Substitutions in an antibody Fv modelled against ribosomal protein bS20

A tyrosine, able both to pack against a partner and to hydrogen-bond with it, stands out among the alanines and lysines of a largely helical site on small ribosomal subunit protein bS20 from the Microgenomates group. The binder considered here is an antibody Fv. All structures and outcomes below are computational predictions, with no binding measurements behind them.

Target sequence: MRQDQKRTDRNKRVQDSYKQAVKITAAKPTKQSIAKTYSAIDTAAKKHVIHKNKAARLKKQVARHAQS

Starting Fv: VH: EVQLVESGGGLVKPGGSLKLSCAASGFTFSSYLMSWVRQTPEKRLEWVAMIRVKNGEKYYPDSVKGRFTISRDNAKNTLYLQMSSLRSEDTAMYYCARGGKYRGLDYWGQGTLVTVSA VL: DIQMTQSPASQSASLGESVTITCLASQTVYDFLAWYQQKPGKSPQLLIYAANSLADGVPSRFSGSGSGTKFSFKISSLQAEDFVSYYCQQGFSDSFTFGGGTKLEIK

Computed backbone of the complex, before any changes:
């Protein structure tokens, strides 16, 4: 039970991190914001918070914001 | 069909000014990041300006910052490059280019030649 | 600025051979890497975006690979029209940069 609560809390923080980073990059796609977003997505995939296929889709979404 | 057509190039003396235009057609101009890229006589490609869609934020390399200004008129489907304090090293073919996926430049105009010479 | 070091500056090859061109970035550009072809007297044309994705209408003999800092561009089964110039470009930073170019010459 305590292990499950810690994993849930960590997963929430990791999920919130990449979601916020994607939002920031959508508003202002700079070298810094794109790098932070790619790092947050990669961390979420490494920690199995998201599947690698979702990580790839999120990166395409970030790149789409960058082209505007 | 996407088309980009540059104009306004010519011969100018050092310290002079010149305004380039790029007429865009065949796509929703206001939806795309646009860029100016120049090619030197040595065939080096140098990016010189970019303008975003949303808030019109503009970016320049240090080599032209403060001397060049990119702008767009979405109602006229036209991109501009105002150049001032021109130097001999600004001599190049100037291309208008559209930002596509992953900021690859997916369509380019034919270019307009700028020659800066005493 | 992110420097793009493209090599070789020139390359000789025969029809039907394959060639590989390399670009090294001074820091990661992730997959924001494009390859262009430029024929004499013409503007550059996008061949590859996102390091390894072919642009529309580009023949499959062109390919790209790599991510981060090291990228390769390959032309398989060289045809006469391929003996022109090629450039890489990073689009990651606020300040796009191009490689120095590679002129491909027929042997």
């Amino acid at each position: 039970m305590r292990q499950d609560q810690k994993r849930t809390d960590r997963n929430k923080r990791v999920q919130d991190s990449y979601k916020q980073a994607v939002k920031i990059t959508a508003a202002k796609p700079t070298k810094q914001s794109i790098a932070k977003t790619y790092s947050a997505i990669d961390t979420a995939a490494k920690k199995h918070v998201i599947h690698k296929n979702k990580a790839a889709r999120l990166k395409k979404q970030v790149a789409r914001h960058a082209q505007s | 069909e996407v088309q980009l057509v540059e104009s306004g190039g010519g011969l100018v003396k050092p310290g002079g000014s010149l305004k380039l235009s790029c007429a865009a057609s065949g796509f929703t101009f206001s939806s795309y990041l646009m860029s100016w890229v120049r090619q030197t006589p040595e065939k080096r490609l140098e990016w010189v300006a970019m303008i975003r869609v949303k808030n019109g934020e503009k970016y320049y390399p240090d080599s032209v910052k403060g001397r060049f200004t990119i702008s767009r008129d979405n109602a006229k489907n036209t991109l501009y490059l105002q150049m001032s304090s021109l130097r001999s090293e600004d001599t190049a073919m100037y291309y208008c280019a559209r930002g596509g996926k992953y900021r690859g430049l997916d369509y380019w105009g034919q270019g307009t030649l700028v020659t800066v010479s005493a | 600025d992110i420097q793009m070091t493209q090599s070789p500056a020139s390359q000789s090859a025969s029809l039907g051979e394959s060639v590989t061109i390399t670009c090294l970035a001074s820091q990661t550009v992730y997959d924001f890497l494009a390859w262009y072809q430029q024929k004499p007297g013409k503007s550059p044309q996008l061949l590859i975006y996102a390091a390894n994705s072919l642009a529309d209408g580009v023949p499959s003999r062109f390919s790209g690979s790599g991510s981060g800092t090291k990228f390769s561009f390959k032309i398989s089964s060289l045809q006469a029209e391929d003996f022109v110039s090629y450039y890489c470009q990073q689009g990651f930073s606020d300040s796009f940069t191009f490689g120095g170019g590679t002129k491909l010459e027929i042997k």

Numbering is sequential along each chain. Binder residues are marked VH or VL, and unmarked residues belong to the target. At the outset, VL loops cover Lys31, Ile34, Ala35 and Tyr38, while VH loops meet Pro29 and the C-terminal stretch from Ala63 to Ser68. Each mutant is built on the running best, initially the starting Fv, and compared with it.

1. VH Arg52→Tyr changes a CDR-H2 residue that packs against Pro29 and Ser68. Predicted binding is reduced, and the starting Fv is kept. The tyrosine only grazes Pro29, Ala66 and Ser68, which suggests that a rigid ring fits between the loop and the chain end less readily than flexible arginine.

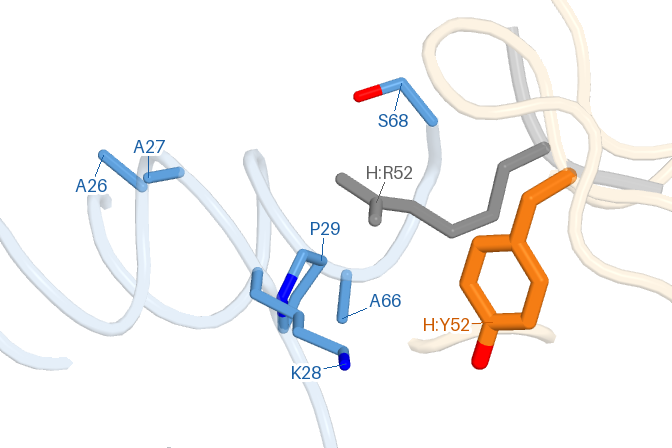
VH Arg52→Tyr near Pro29, Ala66 and Ser68, with the old side chain in gray, the new one in orange and target residues in blue. In every panel, a dashed line is a polar contact in that particular model; the text follows the consensus of the predictions, so the two can differ.

2. The next mutant is VH Tyr59→Gln + VH Tyr102→Val + VL Asp31→Met + VL Phe92→Trp. VH Tyr59 brushes Lys28 and Thr30, VH Tyr102 rests on Ala63, VL Asp31 hydrogen-bonds to Tyr38, and VL Phe92 lies against Lys31, Ile34 and Ala35. Predicted binding is much weaker, so none is retained. The Fv can no longer be placed with confidence. Methionine cannot reproduce the aspartate's hydrogen bond and valine has little reach, but no single substitution can be blamed.

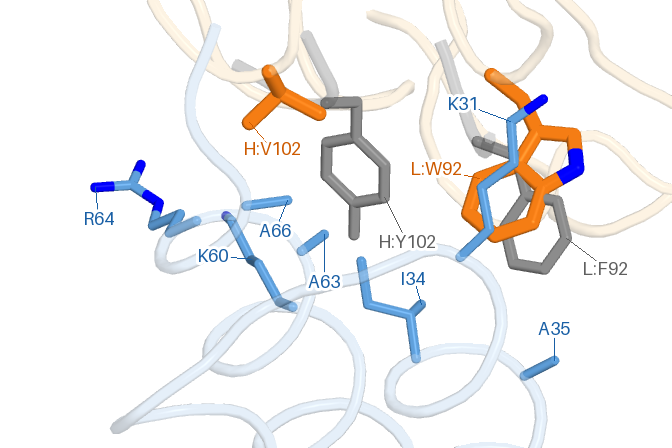
VL Phe92→Trp and VH Tyr102→Val, with Lys31, Ile34, Ala35 and Ala63 among the target residues drawn.

3. VH Val53→Pro + VH Tyr102→Trp + VL Tyr30→Leu + VL Ser93→Asp also spans both chains. VH Val53 meets Ser68 through packing and a backbone hydrogen bond, VH Tyr102 contacts Ala63, VL Tyr30 covers Ala35 and Tyr38, and VL Ser93 skims Lys31. Predicted binding is improved, and this mutant becomes the running best. The tryptophan hydrogen-bonds to Tyr38 and packs on Lys60 and Ala63, the leucine adds Ile34 to the tyrosine's former contacts, and VL Asp31 now also packs against Tyr38. VH Pro53 and VL Asp93 touch the target only lightly, and VH Arg103 loses its packing on Ala66. Closer enclosure of Tyr38 may explain the gain, although the credit belongs to the set.

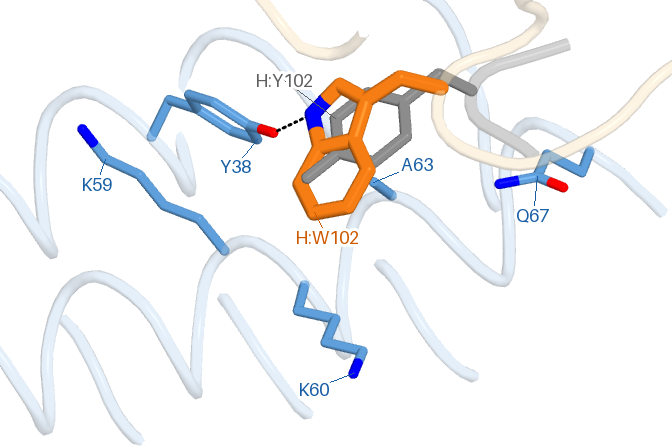
VH Tyr102→Trp beside Tyr38, Lys59, Lys60, Ala63 and Gln67.

4. VL Phe96→Leu alters a CDR-L3 residue with no persistent target contact. The model predicts stronger binding, and the leucine is carried forward. It too stays clear of the target, yet VH Arg52 gains hydrogen bonds to the backbone of Pro29 and Ala66, and VH Lys54 forms a backbone hydrogen bond with Ser68. VL Leu30 meanwhile loses Ile34 and Ala35. The effect appears indirect, perhaps because a smaller side chain lets neighbouring loops settle differently.

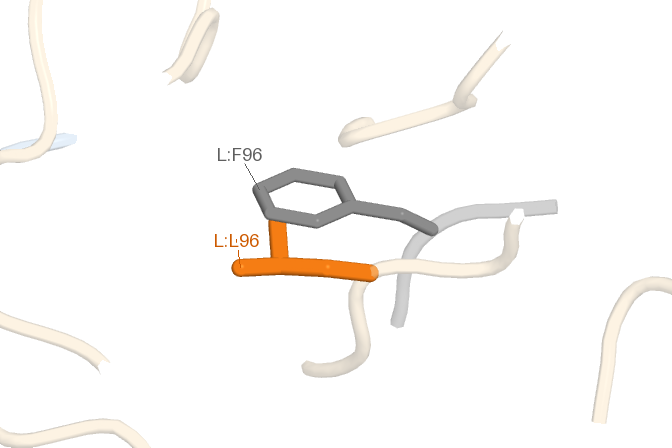
VL Phe96→Leu, with no target residue near enough to be drawn.

5. VH Arg52→Trp + VL Leu30→Met + VL Asp31→Tyr + VL Phe32→Leu involves CDR-H2 and CDR-L1. The arginine bonds to the backbone of Pro29 and Ala66 and packs on Ser68. All three VL residues contact Tyr38, and VL Phe32 also reaches Ile34, Ala63 and Ala66. Predicted binding falls sharply, leaving mutant 4 as the running best. No reliable pose emerges. Disturbing the backbone bonds and the surroundings of Tyr38 together may be too much, but their shares cannot be separated.

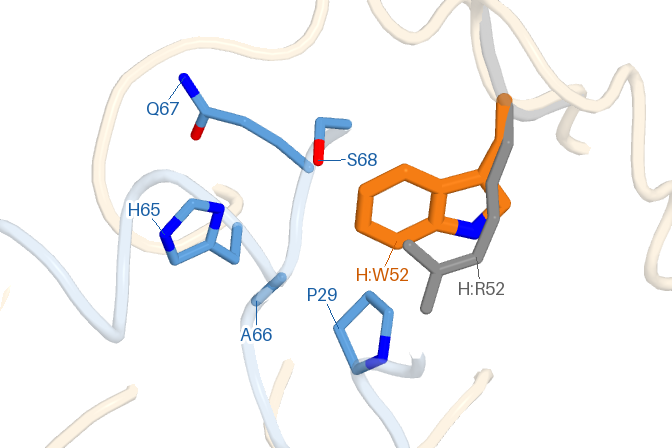
VH Arg52→Trp, laid onto the earlier design's pose, near Pro29, Ala66 and Ser68.

6. VL Asp31→Trp replaces only the aspartate that packs against Tyr38 and hydrogen-bonds to it. Predicted binding is greatly reduced, and the aspartate stays. The model finds no convincing arrangement of the complex. A compact carboxylate can accept a hydrogen bond from the tyrosine hydroxyl, whereas an indole is a poor acceptor and may also be too bulky here.

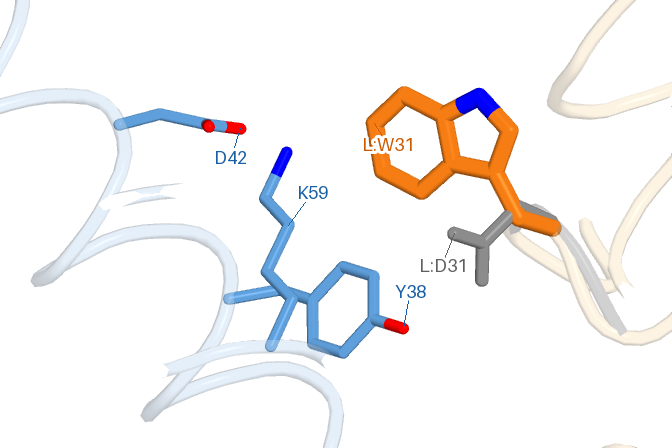
VL Asp31→Trp, laid onto the earlier design's pose, with Tyr38, Asp42 and Lys59.

7. VH Arg103→Glu reverses the charge of a CDR-H3 residue that hydrogen-bonds to the backbone of Ala66. The result is far weaker predicted binding, and the running best is unchanged. The pose becomes uncertain. Carbonyl oxygens at the C-terminal end of a helix welcome a positively charged donor, so a carboxylate probably forfeits the bond and may be repelled.

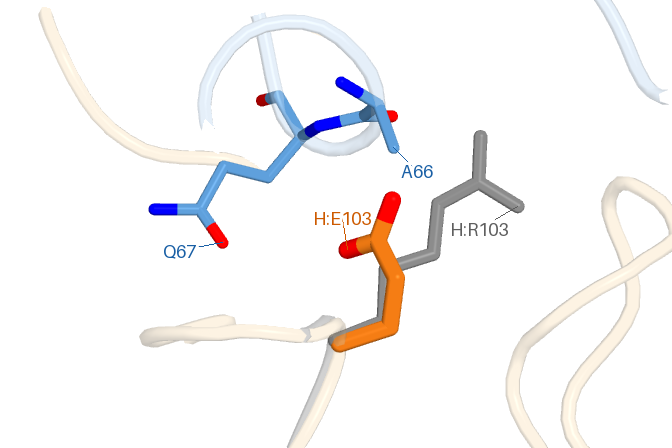
VH Arg103→Glu, laid onto the earlier design's pose, beside Ala66 and Gln67.

8. VL Leu30→Tyr restores the starting residue where leucine now packs on Tyr38. Predicted binding is weaker, so leucine remains. The tyrosine contacts Ala35 and Tyr38, but Tyr38 loses its hydrogen bond with VH Trp102 and its bond and packing with VL Asp31. New contacts from VH Arg52 to the His65 backbone, VH Lys54 to Ser68 and VH Arg103 to Ala66 do not compensate. The larger ring seems to unsettle the other partners of Tyr38.

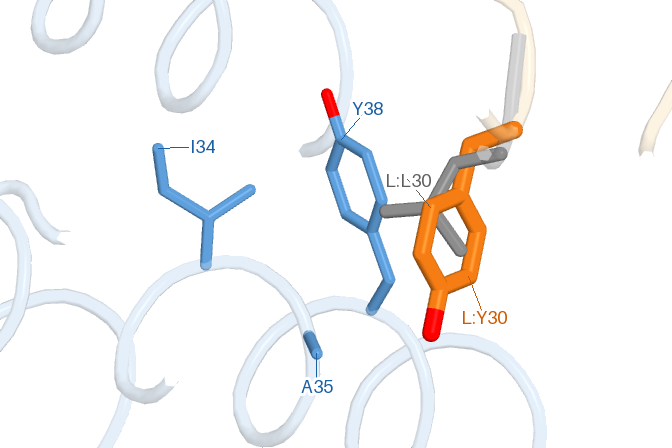
VL Leu30→Tyr against Ile34, Ala35 and Tyr38.

9. VH Leu33→Val + VL Leu30→Lys + VL Phe32→Ala + VL Phe92→Leu changes a set of hydrophobic residues. VH Leu33 grazes Gln67, VL Leu30 contacts Tyr38, VL Phe32 spans Ile34, Tyr38, Ala63 and Ala66, and VL Phe92 covers Lys31 and Ile34. Predicted binding is much reduced, and the mutant is discarded. It yields no trustworthy pose. Removing the VL Phe32 ring, which bridges two helical segments, is a plausible cause, though the combination cannot establish this.

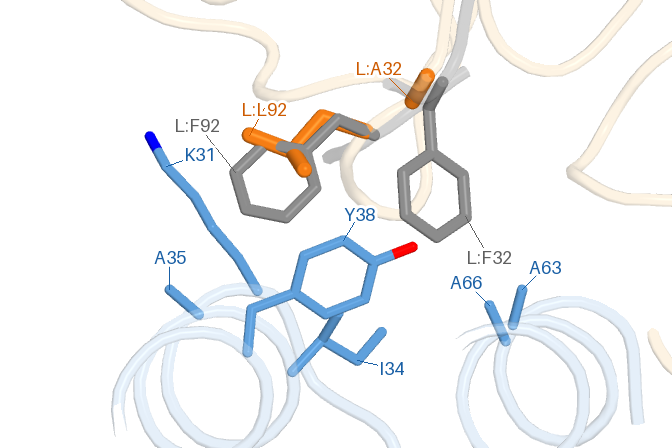
VL Phe32→Ala and VL Phe92→Leu, laid onto the earlier design's pose, with Lys31, Ile34, Tyr38 and Ala63 among the residues drawn.

10. VL Phe92→Leu now appears alone, at the position facing Lys31 and Ile34. Predicted binding is improved, making this the running best. Leucine keeps both contacts and VL Leu30 regains Ile34 and Ala35, although a backbone hydrogen bond from VH Lys101 to Gln67 disappears. The smaller side chain may let VL sit more closely against the helix. A substitution from an unfavorable combination can thus be useful by itself.

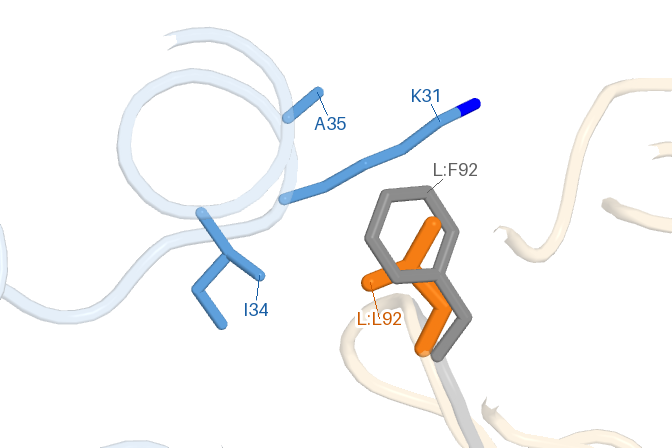
VL Phe92→Leu beside Lys31, Ile34 and Ala35.

11. VH Arg103→Tyr puts an aromatic residue in place of the arginine bonded to the Ala66 backbone. Predicted binding drops steeply, and mutant 10 stands. No well-defined complex is obtained. Tyrosine can donate a hydrogen bond, but it presumably lacks the charge and flexibility this position needs.

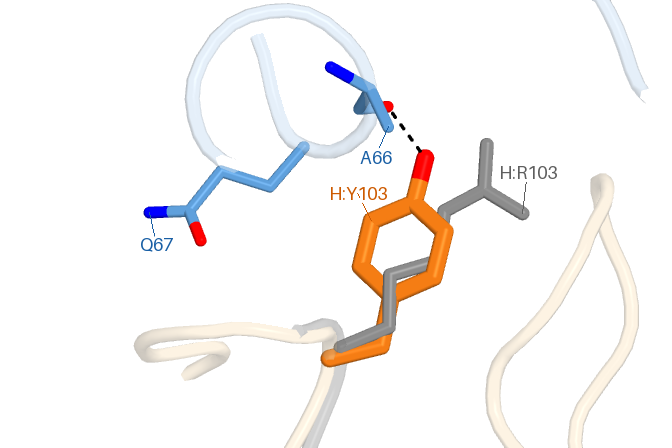
VH Arg103→Tyr near Ala66 and Gln67.

12. VH Arg103→Asn offers a neutral amide for the same bond to Ala66. Predicted binding is again far weaker, and arginine is retained. The asparagine only brushes Ala66 and Gln67, and VH Leu33 loses its packing on Gln67. Taken with glutamate and tyrosine, this suggests a need for a long, positively charged donor.

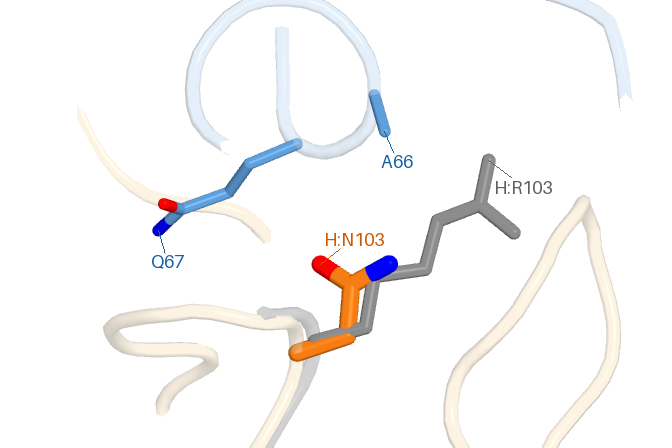
VH Arg103→Asn near Ala66 and Gln67.

13. VH Arg52→Tyr returns in the current background, where the arginine hydrogen-bonds to the backbone of Pro29 and Ala66. The substitution reduces predicted binding and is not adopted. Tyrosine packs on Ser68 but makes neither bond. VH Arg103 gains packing on Ala66, while VH Leu33 and VH Gly100 lose Gln67. As in mutant 1, the ring seems less able than arginine to span the gap between loop and chain end.

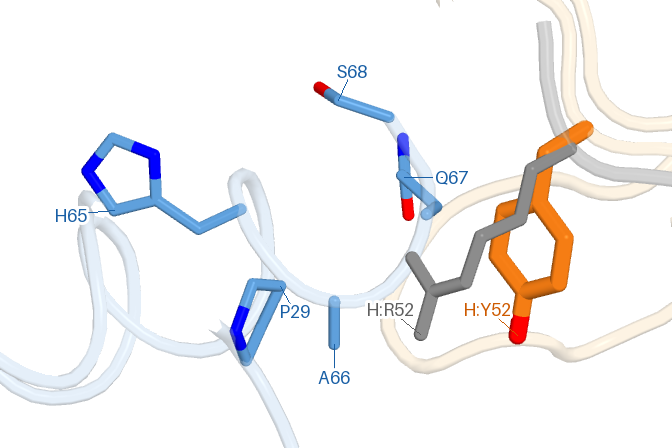
VH Arg52→Tyr with Pro29, His65, Ala66, Gln67 and Ser68.

14. VH Pro53→Val + VH Gly100→Arg + VH Trp102→Tyr + VL Asp31→Glu includes two reversions. VH Pro53 packs on Ser68, and the VH Gly100 backbone bonds to Gln67. VH Trp102 lies against Lys59, Lys60 and Ala63 and, like VL Asp31, hydrogen-bonds to Tyr38. Predicted binding is greatly weakened, so the running best holds. The Fv has no dependable placement. Both polar partners of Tyr38 change shape, and arginine may crowd the glycine's position, but the individual effects are unresolved.

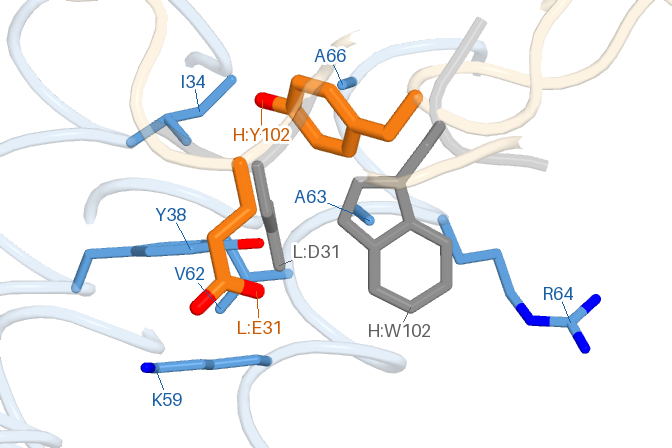
VH Trp102→Tyr and VL Asp31→Glu, laid onto the earlier design's pose, around Tyr38, Lys59 and Ala63.

15. VH Trp102→Tyr + VL Leu92→Phe + VL Asp93→Ser + VL Asp94→Asn pairs the tryptophan reversion with changes in CDR-L3. The tryptophan engages Tyr38, Lys59, Lys60 and Ala63, VL Leu92 contacts Lys31 and Ile34, VL Asp93 packs on Lys31, and VL Asp94 has no lasting contact. A large reduction in predicted binding follows, and the mutant is set aside. VH Tyr102 keeps only Ala63, VL Phe92 matches the leucine's contacts, VL Ser93 skims Lys31 and VL Asn94 stays clear. VH Leu33 and VH Gly100 lose Gln67, and relief of the like-charge approach between VH Lys101 and Lys60 does not compensate. Losing the indole and removing negative charge near a basic target may both contribute.

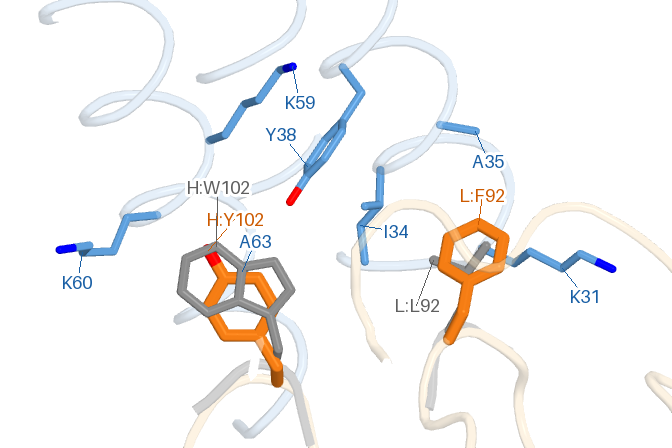
VH Trp102→Tyr and VL Leu92→Phe, with Lys31, Ile34, Tyr38, Lys60 and Ala63 among the residues drawn.

The best design overall is mutant 10, which carries VH Val53→Pro + VH Tyr102→Trp + VL Tyr30→Leu + VL Phe92→Leu + VL Ser93→Asp + VL Phe96→Leu. Its predicted binding is much stronger than that of the starting Fv, and its interface is modelled with confidence.

Final Fv: VH: EVQLVESGGGLVKPGGSLKLSCAASGFTFSSYLMSWVRQTPEKRLEWVAMIRPKNGEKYYPDSVKGRFTISRDNAKNTLYLQMSSLRSEDTAMYYCARGGKWRGLDYWGQGTLVTVSA VL: DIQMTQSPASQSASLGESVTITCLASQTVLDFLAWYQQKPGKSPQLLIYAANSLADGVPSRFSGSGSGTKFSFKISSLQAEDFVSYYCQQGLDDSLTFGGGTKLEIK

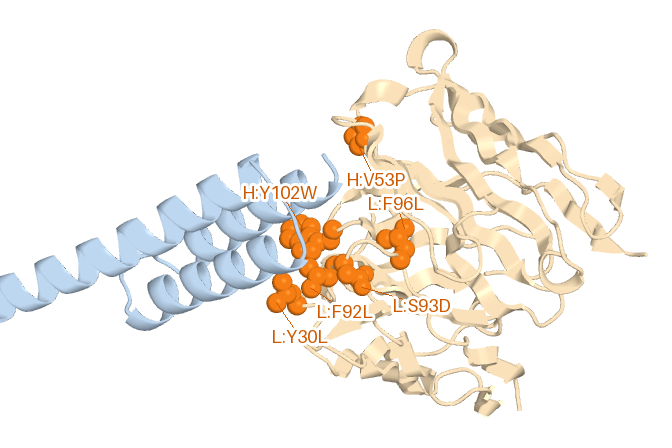
The final complex, with the target in pale blue, the binder in pale orange and side chains that differ from the start as orange spheres.

The predictions favor a binder that surrounds Tyr38 with a small acceptor, VL Asp31, a broad aromatic donor, VH Trp102, and a hydrophobic ring, VL Phe32. The case for the last two rests on contacts and combined substitutions. Along Lys31, Ile34 and Ala35, leucine is preferred to an aromatic residue at VL positions 30 and 92, and it also outperforms phenylalanine at VL 96, away from the target. The backbone of Pro29 and Ala66 appears to call for long, positively charged donors, supplied by VH Arg52 and especially VH Arg103. The changes to avoid are replacing those arginines, adding bulk at VL 30 or 31, and disturbing the hydrogen bonds to Tyr38.